Side-chain replacements in a minibinder against a bacterial transketolase-like domain

The binder covers a largely nonpolar surface of a bacterial transketolase-like pyrimidine-binding domain-containing protein. Helices supply most of this surface, with methionines and leucines set around glycines and a few polar groups, and a short strand and loops complete it. The binder, 75 residues long, meets it mainly with side chains from its β-strands.

Target sequence: MKYFDELKRSMNFLAQDPRTVFLGQAVSVAGTAMSNTLKEVPADRLIELPVAEEMQMGMTTGLALTGLVPVSMFPRWNFLLLATNQLVNHLDKIHVMSNGGYKTKAIIRTGIGSQRPLHPQHQHVGDFTEAIRMMCSTIEVIRLEEPKDVFPAYEWALLRDDGRSTIVVEYGDYYNEK

Starting binder sequence: MKRMLFIFVFPYEDGLIQLVEYFDGEFYGKKFKTVEEAKREVEKIEKKHGVKVKKKFVLFEGYPIFYLVKEVEYS

Backbone model:
């Protein structure tokens, strides 16, 4: 069981649901590690964006409000920091602030640094998973520590019915190892 | 072949209103000081494509958010 193969299988599973759209940086750029997980996703389901993280998160929130399930990709977690206004104040709050009137389901893919597995301590210091958890009140954050964790996390993120979105944190270095 | 037209209007940092148009792989973004200015820009986009978009808004801290999905077909 390889991490990349499970990511690709998970993206293919998500794409079977007609509600999903895949947006972000490197979603349609050939030969990148992120785009390789999306190779079998139909091109009309992909929205390639420039580097504009707050705009991307606002679009993610809007797509979710229309009843779609956006799969929004921020290849490194520190890009997600640039989107925190939209993440914390809008996406995270919609279900509660609407008193359950709107259910938004977004799946956010992000990645942790490039020095895994050679320097696990450095990755831990630069890993902001817990900071994001502390900032959000409804969004669940799931780390994919092993290949076996990948598909269940994305399956749960798609199928949950509690009005919550999911941030899935991937190890970017594993793309190149497998 | 089907093409998707998305028009987004949402609050942005510093009290600005972000508009995004996405059509057929191309995007256009502009920021406005007011929702009314952004609404006028939405009208221009509708005229450009010959469509009326289905508006959906959420009042979020007093601001309407317009999130629109429209499929546009051409030969």

All structures and binding effects here are computed rather than measured, and they may be mistaken. Each round modifies the reference, meaning the best design so far, beginning with the starting binder.

Round 1 makes the replacement Val20→Phe, and predicted affinity is far lower than that of the reference. Val20, on the binder's second strand, rests against target Met55 and Met59. With phenylalanine, no reliable bound arrangement emerges, possibly because the ring is too bulky for the space.

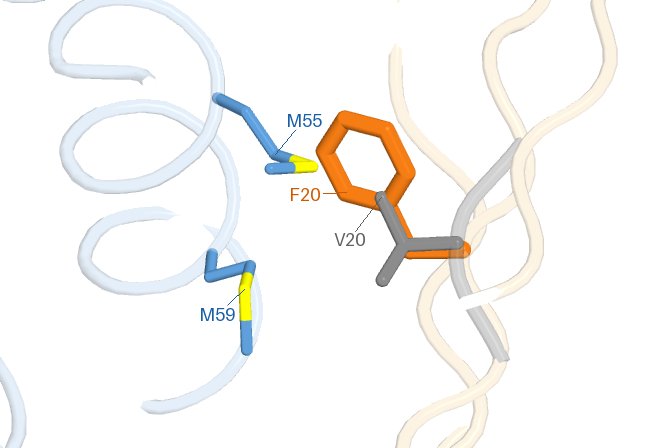
Val20→Phe beside target Met55 and Met59, with the old side chain in gray, the new one in orange and target residues in blue. Throughout, dashed lines are the polar contacts of just the one model drawn; the text goes by what most predictions agree on, which may be fewer bonds.

Round 2, Tyr12→Leu with Val20→Phe: predicted binding deteriorates versus the reference. Binder Tyr12, on the first strand, lies against target Glu54 and Met55, so both replacements alter neighbors of Met55. The complex is too uncertain to show new contacts, though Val20→Phe alone could account for a loss.

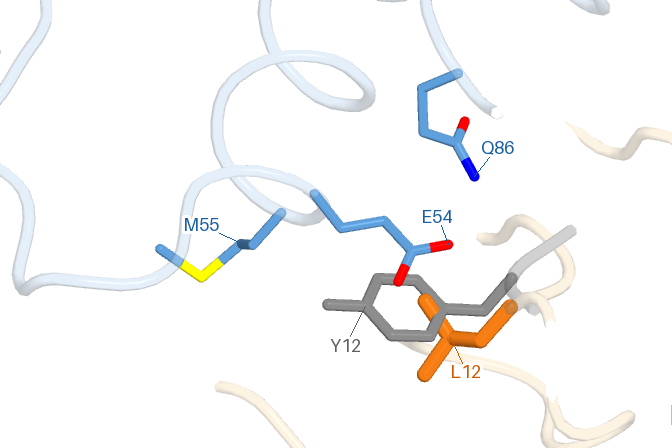
Tyr12→Leu with target Glu54, Met55 and Gln86.

In round 3, modelled binding strength for the Tyr67→Gln variant is lower than for the reference. The tyrosine extends from the binder's fifth strand to target Leu65. Glutamine cannot be placed with confidence, but it presumably offers the leucine less nonpolar surface than a ring does.

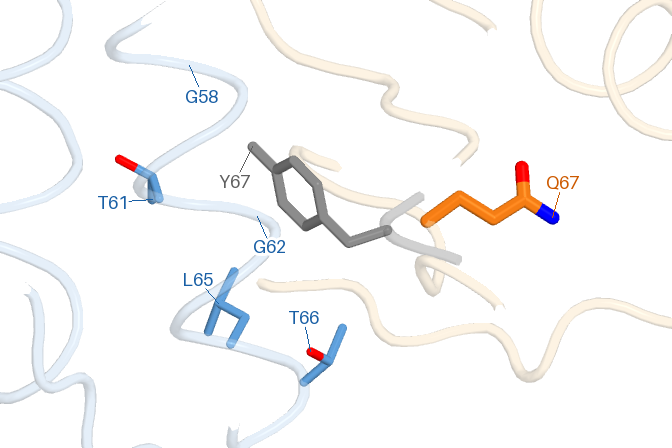
Tyr67→Gln with target Gly58, Thr61, Gly62, Leu65 and Thr66.

Round 4 tries Phe27→Met, and expected affinity falls far below that of the reference. On the binder's third strand, Phe27 covers target Pro50 and Met55. The variant has no dependable binding geometry, which suggests that a flexible chain is a poor substitute for a flat ring here.

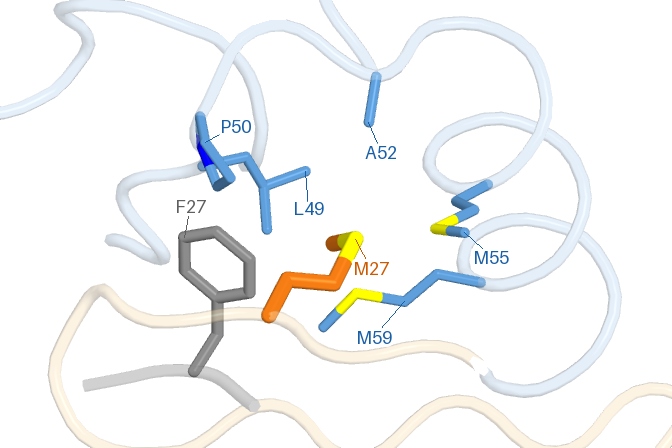
Phe27→Met with target Leu49, Pro50, Met55 and Met59.

Round 5, Phe8→Val: computed binding holds about steady, and the reference stays. From the binder's first strand, phenylalanine reaches target Met59, Gly62 and Leu63, whereas valine reaches only Met59. New contacts may compensate, as binder Tyr22, Ile65 and Tyr67 now meet target Met59, His90 and Thr61, respectively.

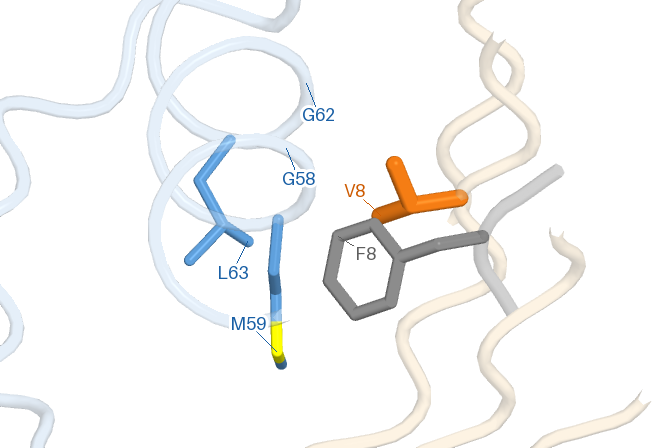
Phe8→Val with target Gly58, Met59, Gly62 and Leu63.

In round 6, predicted binding strength for the Leu68→Glu variant is far lower than for the reference. Binder Leu68 only grazes target Thr66, and the variant's placement is uncertain, so contacts do not explain the drop. A charge here might disturb the packing of the binder's own fifth strand.

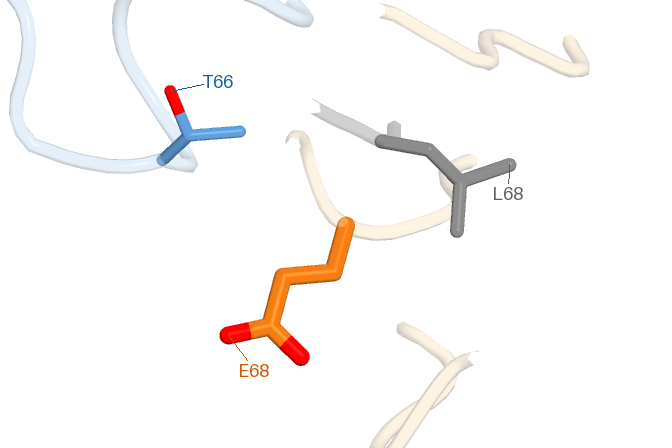
Leu68→Glu near target Thr66.

Round 7 introduces Glu61→Val, whose modelled affinity is lower than that of the reference. This glutamate on the binder's fourth strand has no lasting contact with the target, and the valine variant yields no trustworthy complex. The cause remains unclear.

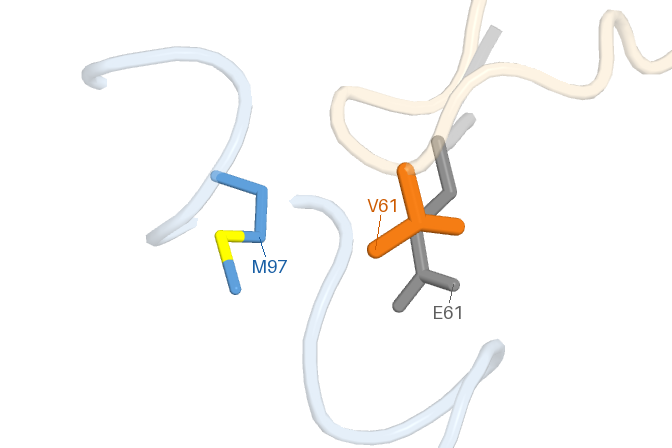
Glu61→Val near target Met97.

Round 8, Val69→Tyr: binding is predicted to weaken versus the reference. Val69, on the binder's fifth strand, sits against target Thr66. Where the tyrosine would lie is unresolved, but it may crowd a spot suited to a compact, branched side chain.

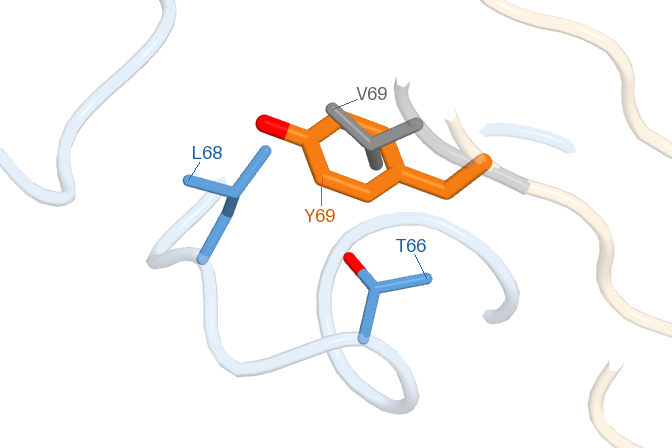
Val69→Tyr with target Thr66 and Leu68.

In round 9, computed binding strength for the Phe8→Ser variant is far lower than for the reference. It gives up the ring that covers target Met59, Gly62 and Leu63, and no clear bound structure results. Since valine is tolerated, the likely problem is that serine is too small and polar for this greasy patch.

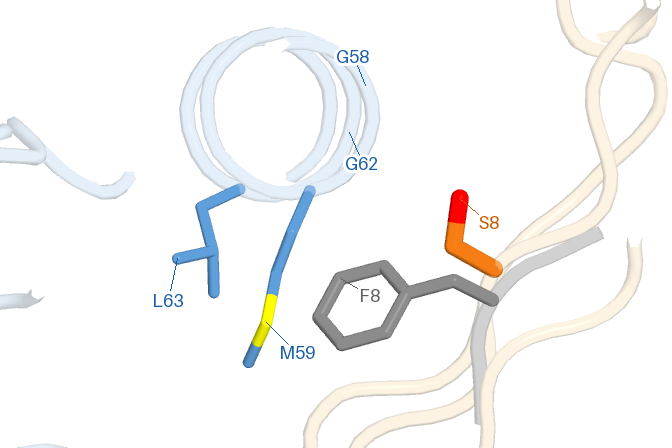
Phe8→Ser with target Gly58, Met59, Gly62 and Leu63.

Round 10 takes Tyr12→Leu alone, and predicted affinity is higher than that of the reference. Leucine keeps the tyrosine's contact with target Glu54 but leaves Met55, while binder Glu13 gains target Asn85 and binder Ile65 gains target His90. The smaller side chain may let the sheet settle more closely. The result also points to Val20→Phe as the liability in round 2. Leu12 is carried forward.

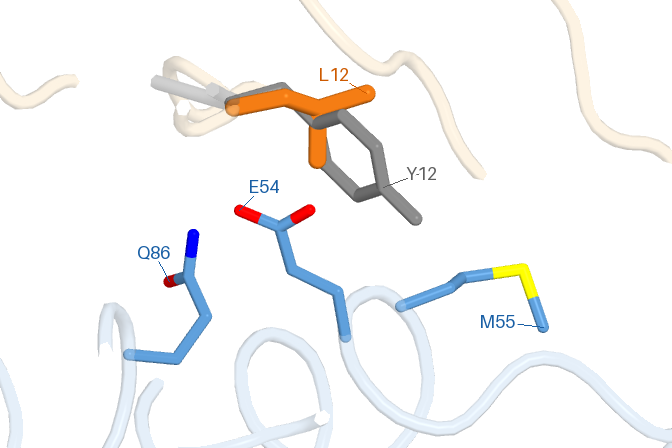
Tyr12→Leu beside target Glu54, Met55 and Gln86.

Round 11, Glu71→Leu: modelled binding improves over the reference. Neither residue at this fifth-strand position holds a consistent target contact in this comparison, so the gain has no direct explanation. Removing a negative charge or steadying the strand might help. Leu71 joins Leu12 in the reference.

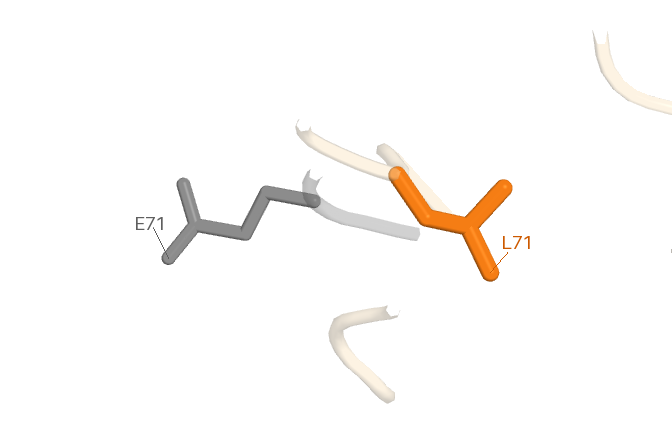
Glu71→Leu, with no target residue near enough to be drawn.

In round 12, expected binding strength for the variant combining Phe10→Tyr and Phe66→Ile is far lower than for the reference. Binder Phe10 nestles against target Met55, Gly58 and Gln86. Tyrosine keeps the last two but trades packing on Met55 for a hydrogen bond to its backbone. Binder Gln18 and Tyr22 lose target Met55 and Met59, respectively, and binder Glu13 no longer holds its charge near target Glu54.

Binder position 66 has no regular target contact before or after. Burying a hydroxyl may cost more than the new bond repays, or isoleucine may unsettle the binder's fold, and this round cannot separate the two.

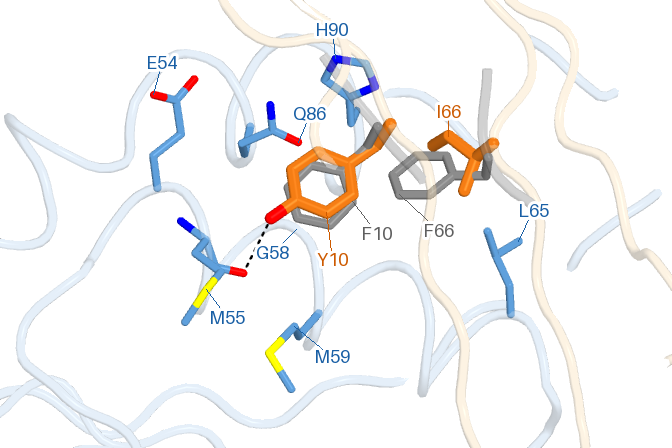
Phe10→Tyr and Phe66→Ile with target residues including Met55, Gly58, Met59 and Gln86.

Round 13 pairs Phe6→Tyr with Gln18→Tyr, and computed affinity is higher than that of the reference. On the binder's first strand, Phe6 touches target Leu63, Thr66 and Leu68, while Tyr6 lies against Ile47 and Leu63. On the second strand, both Gln18 and Tyr18 meet target Met55, though a ring may cover the methionine better.

Binder Lys56 and Val58 also come to rest on target Thr66, the lysine hydrogen bonding to its backbone, while binder Tyr22 loses target Met59. Fuller use of the fourth strand could explain the gain, but neither replacement can be credited alone. Both enter the reference.

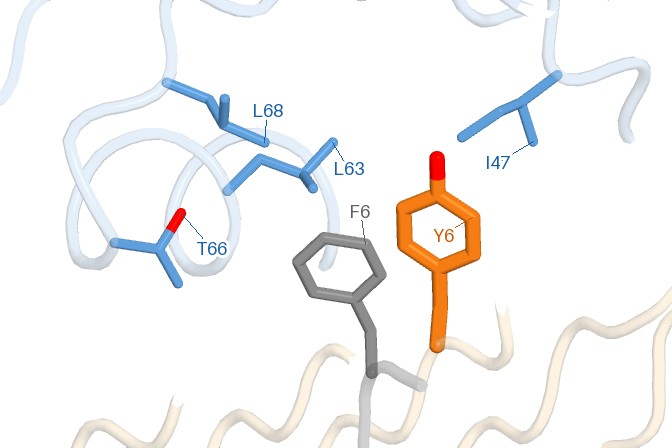
Phe6→Tyr with target Ile47, Leu63, Thr66 and Leu68.

Round 14, Met1→Val: predicted binding holds about steady versus the reference. Either residue at the binder's tip merely brushes target Asp44, so there is probably little to gain or lose. Met1 stays.

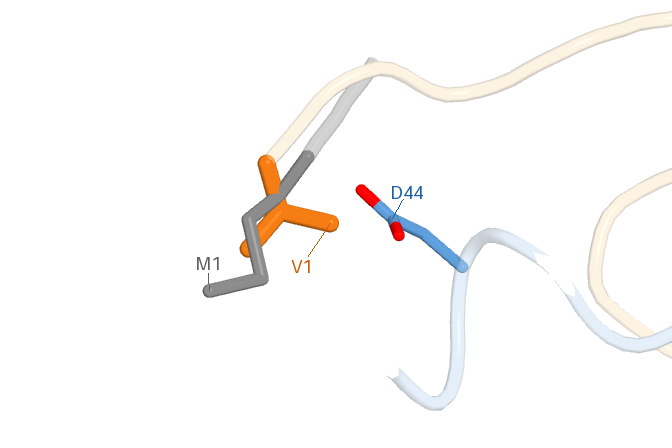
Met1→Val near target Asp44.

In round 15, modelled binding strength for the Phe8→Ile variant is roughly level with the reference. Like valine, isoleucine keeps target Met59 and gives up Gly62 and Leu63, while binder Phe10 picks up target Gln86. Nonpolar cover of Met59 appears to be enough. The reference keeps Phe8.

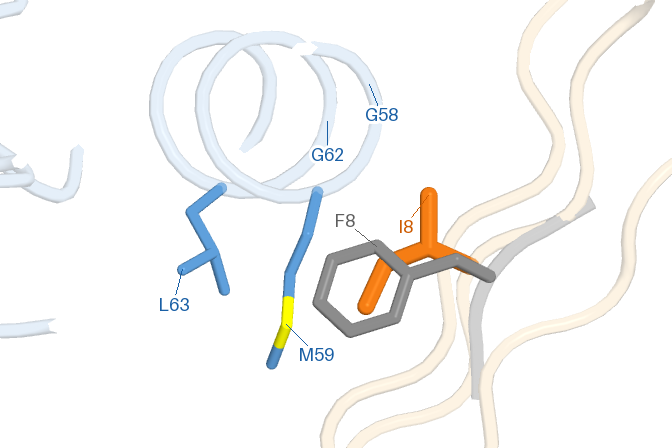
Phe8→Ile with target Gly58, Met59, Gly62 and Leu63.

Round 16 combines Phe60→Leu and Tyr67→Leu, and predicted affinity is far lower than that of the reference. In the reference, binder Tyr67 spans target Gly58, Thr61, Gly62, Leu65 and His90 and hydrogen bonds to Gln86 and His90. Leucine retains only Leu65. On the binder's fourth strand, position 60 shifts from target Leu65, Ile94 and Tyr102 to Ile94, Met97 and Ser98.

Binder Tyr6 and Lys56 also let go of target Ile47 and Thr66, although binder Phe10 and Glu61 gain target Gln86 and Met97. Losing the ring and hydroxyl of Tyr67 is a plausible cause, consistent with round 3, but Phe60→Leu may share the responsibility.

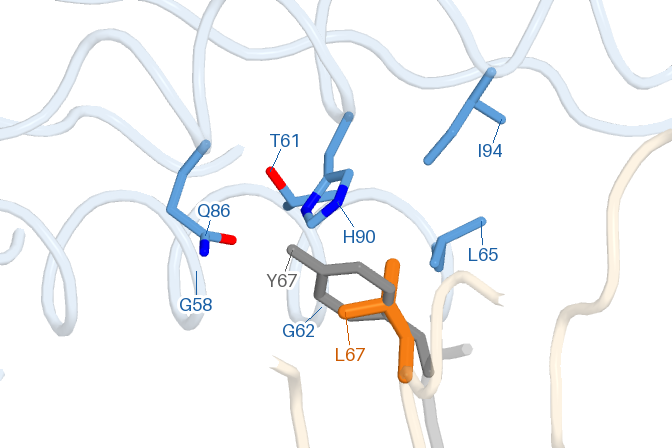
Tyr67→Leu with target Gly58, Thr61, Gly62, Leu65, Gln86 and His90.

Round 17, Phe8→Met: expected binding is about unchanged versus the reference. Methionine reaches target Met59, Gly62 and Leu63 just as phenylalanine does, supporting the idea that nonpolar character matters more here than aromaticity. Phe8 is retained.

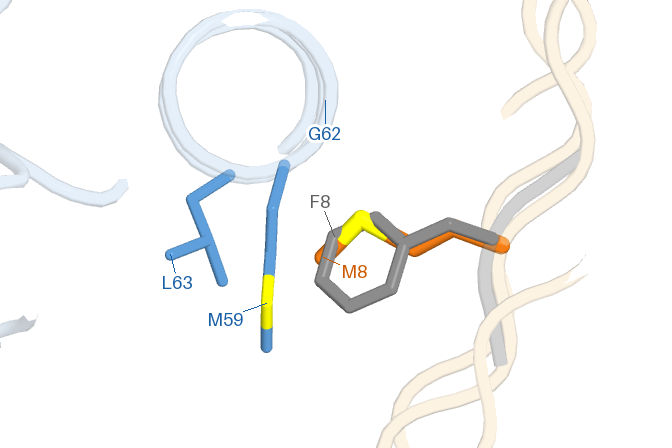
Phe8→Met with target Met59, Gly62 and Leu63.

The best design overall is the reference from round 13, carrying Phe6→Tyr, Tyr12→Leu, Gln18→Tyr and Glu71→Leu. Its predicted binding is far better than that of the starting binder, and its interface is modelled with confidence.

Final binder sequence: MKRMLYIFVFPLEDGLIYLVEYFDGEFYGKKFKTVEEAKREVEKIEKKHGVKVKKKFVLFEGYPIFYLVKLVEYS

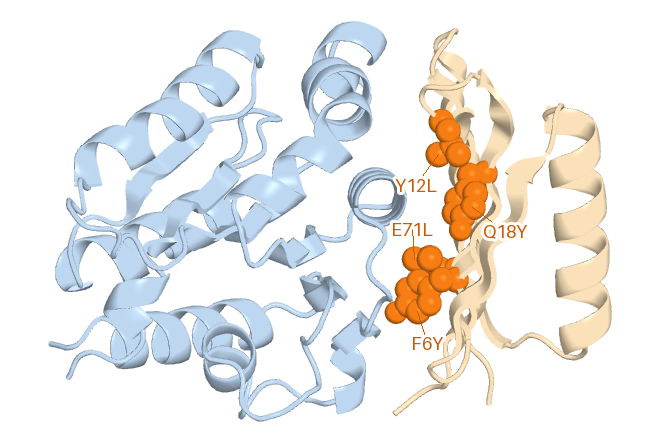
The whole final complex, with the target in pale blue, the binder in pale orange and side chains that differ from the start as orange spheres.

Against this target, the predictions favor a mostly hydrophobic sheet with rings laid over the helix glycines, whose lack of side chains leaves room for them. Binder Phe10 covers target Met55 and Gly58, and binder Tyr67 crosses target Gly58 and Gly62 while hydrogen bonding to Gln86 and His90. Binder Phe27 covers target Pro50, and binder Phe60 lies against target Leu65, Ile94 and Tyr102. Hydrogen bonds involving backbone atoms link binder Pro11, Glu13 and Lys56 to target Gln86, Glu54 and Thr66, respectively.

Elsewhere on the binder, the predictions favor compact valines at 20 and 69, leucines at 12 and 71, and tyrosines at 6 and 18 taken as a pair. Position 8 accepts phenylalanine, valine, isoleucine or methionine. They argue against serine at 8, large rings at 20 or 69, giving up the ring at 27 or 67, and combining Tyr10 with Ile66. They also disfavor glutamate at 68 and valine at 61, even though these positions have little direct contact with the target.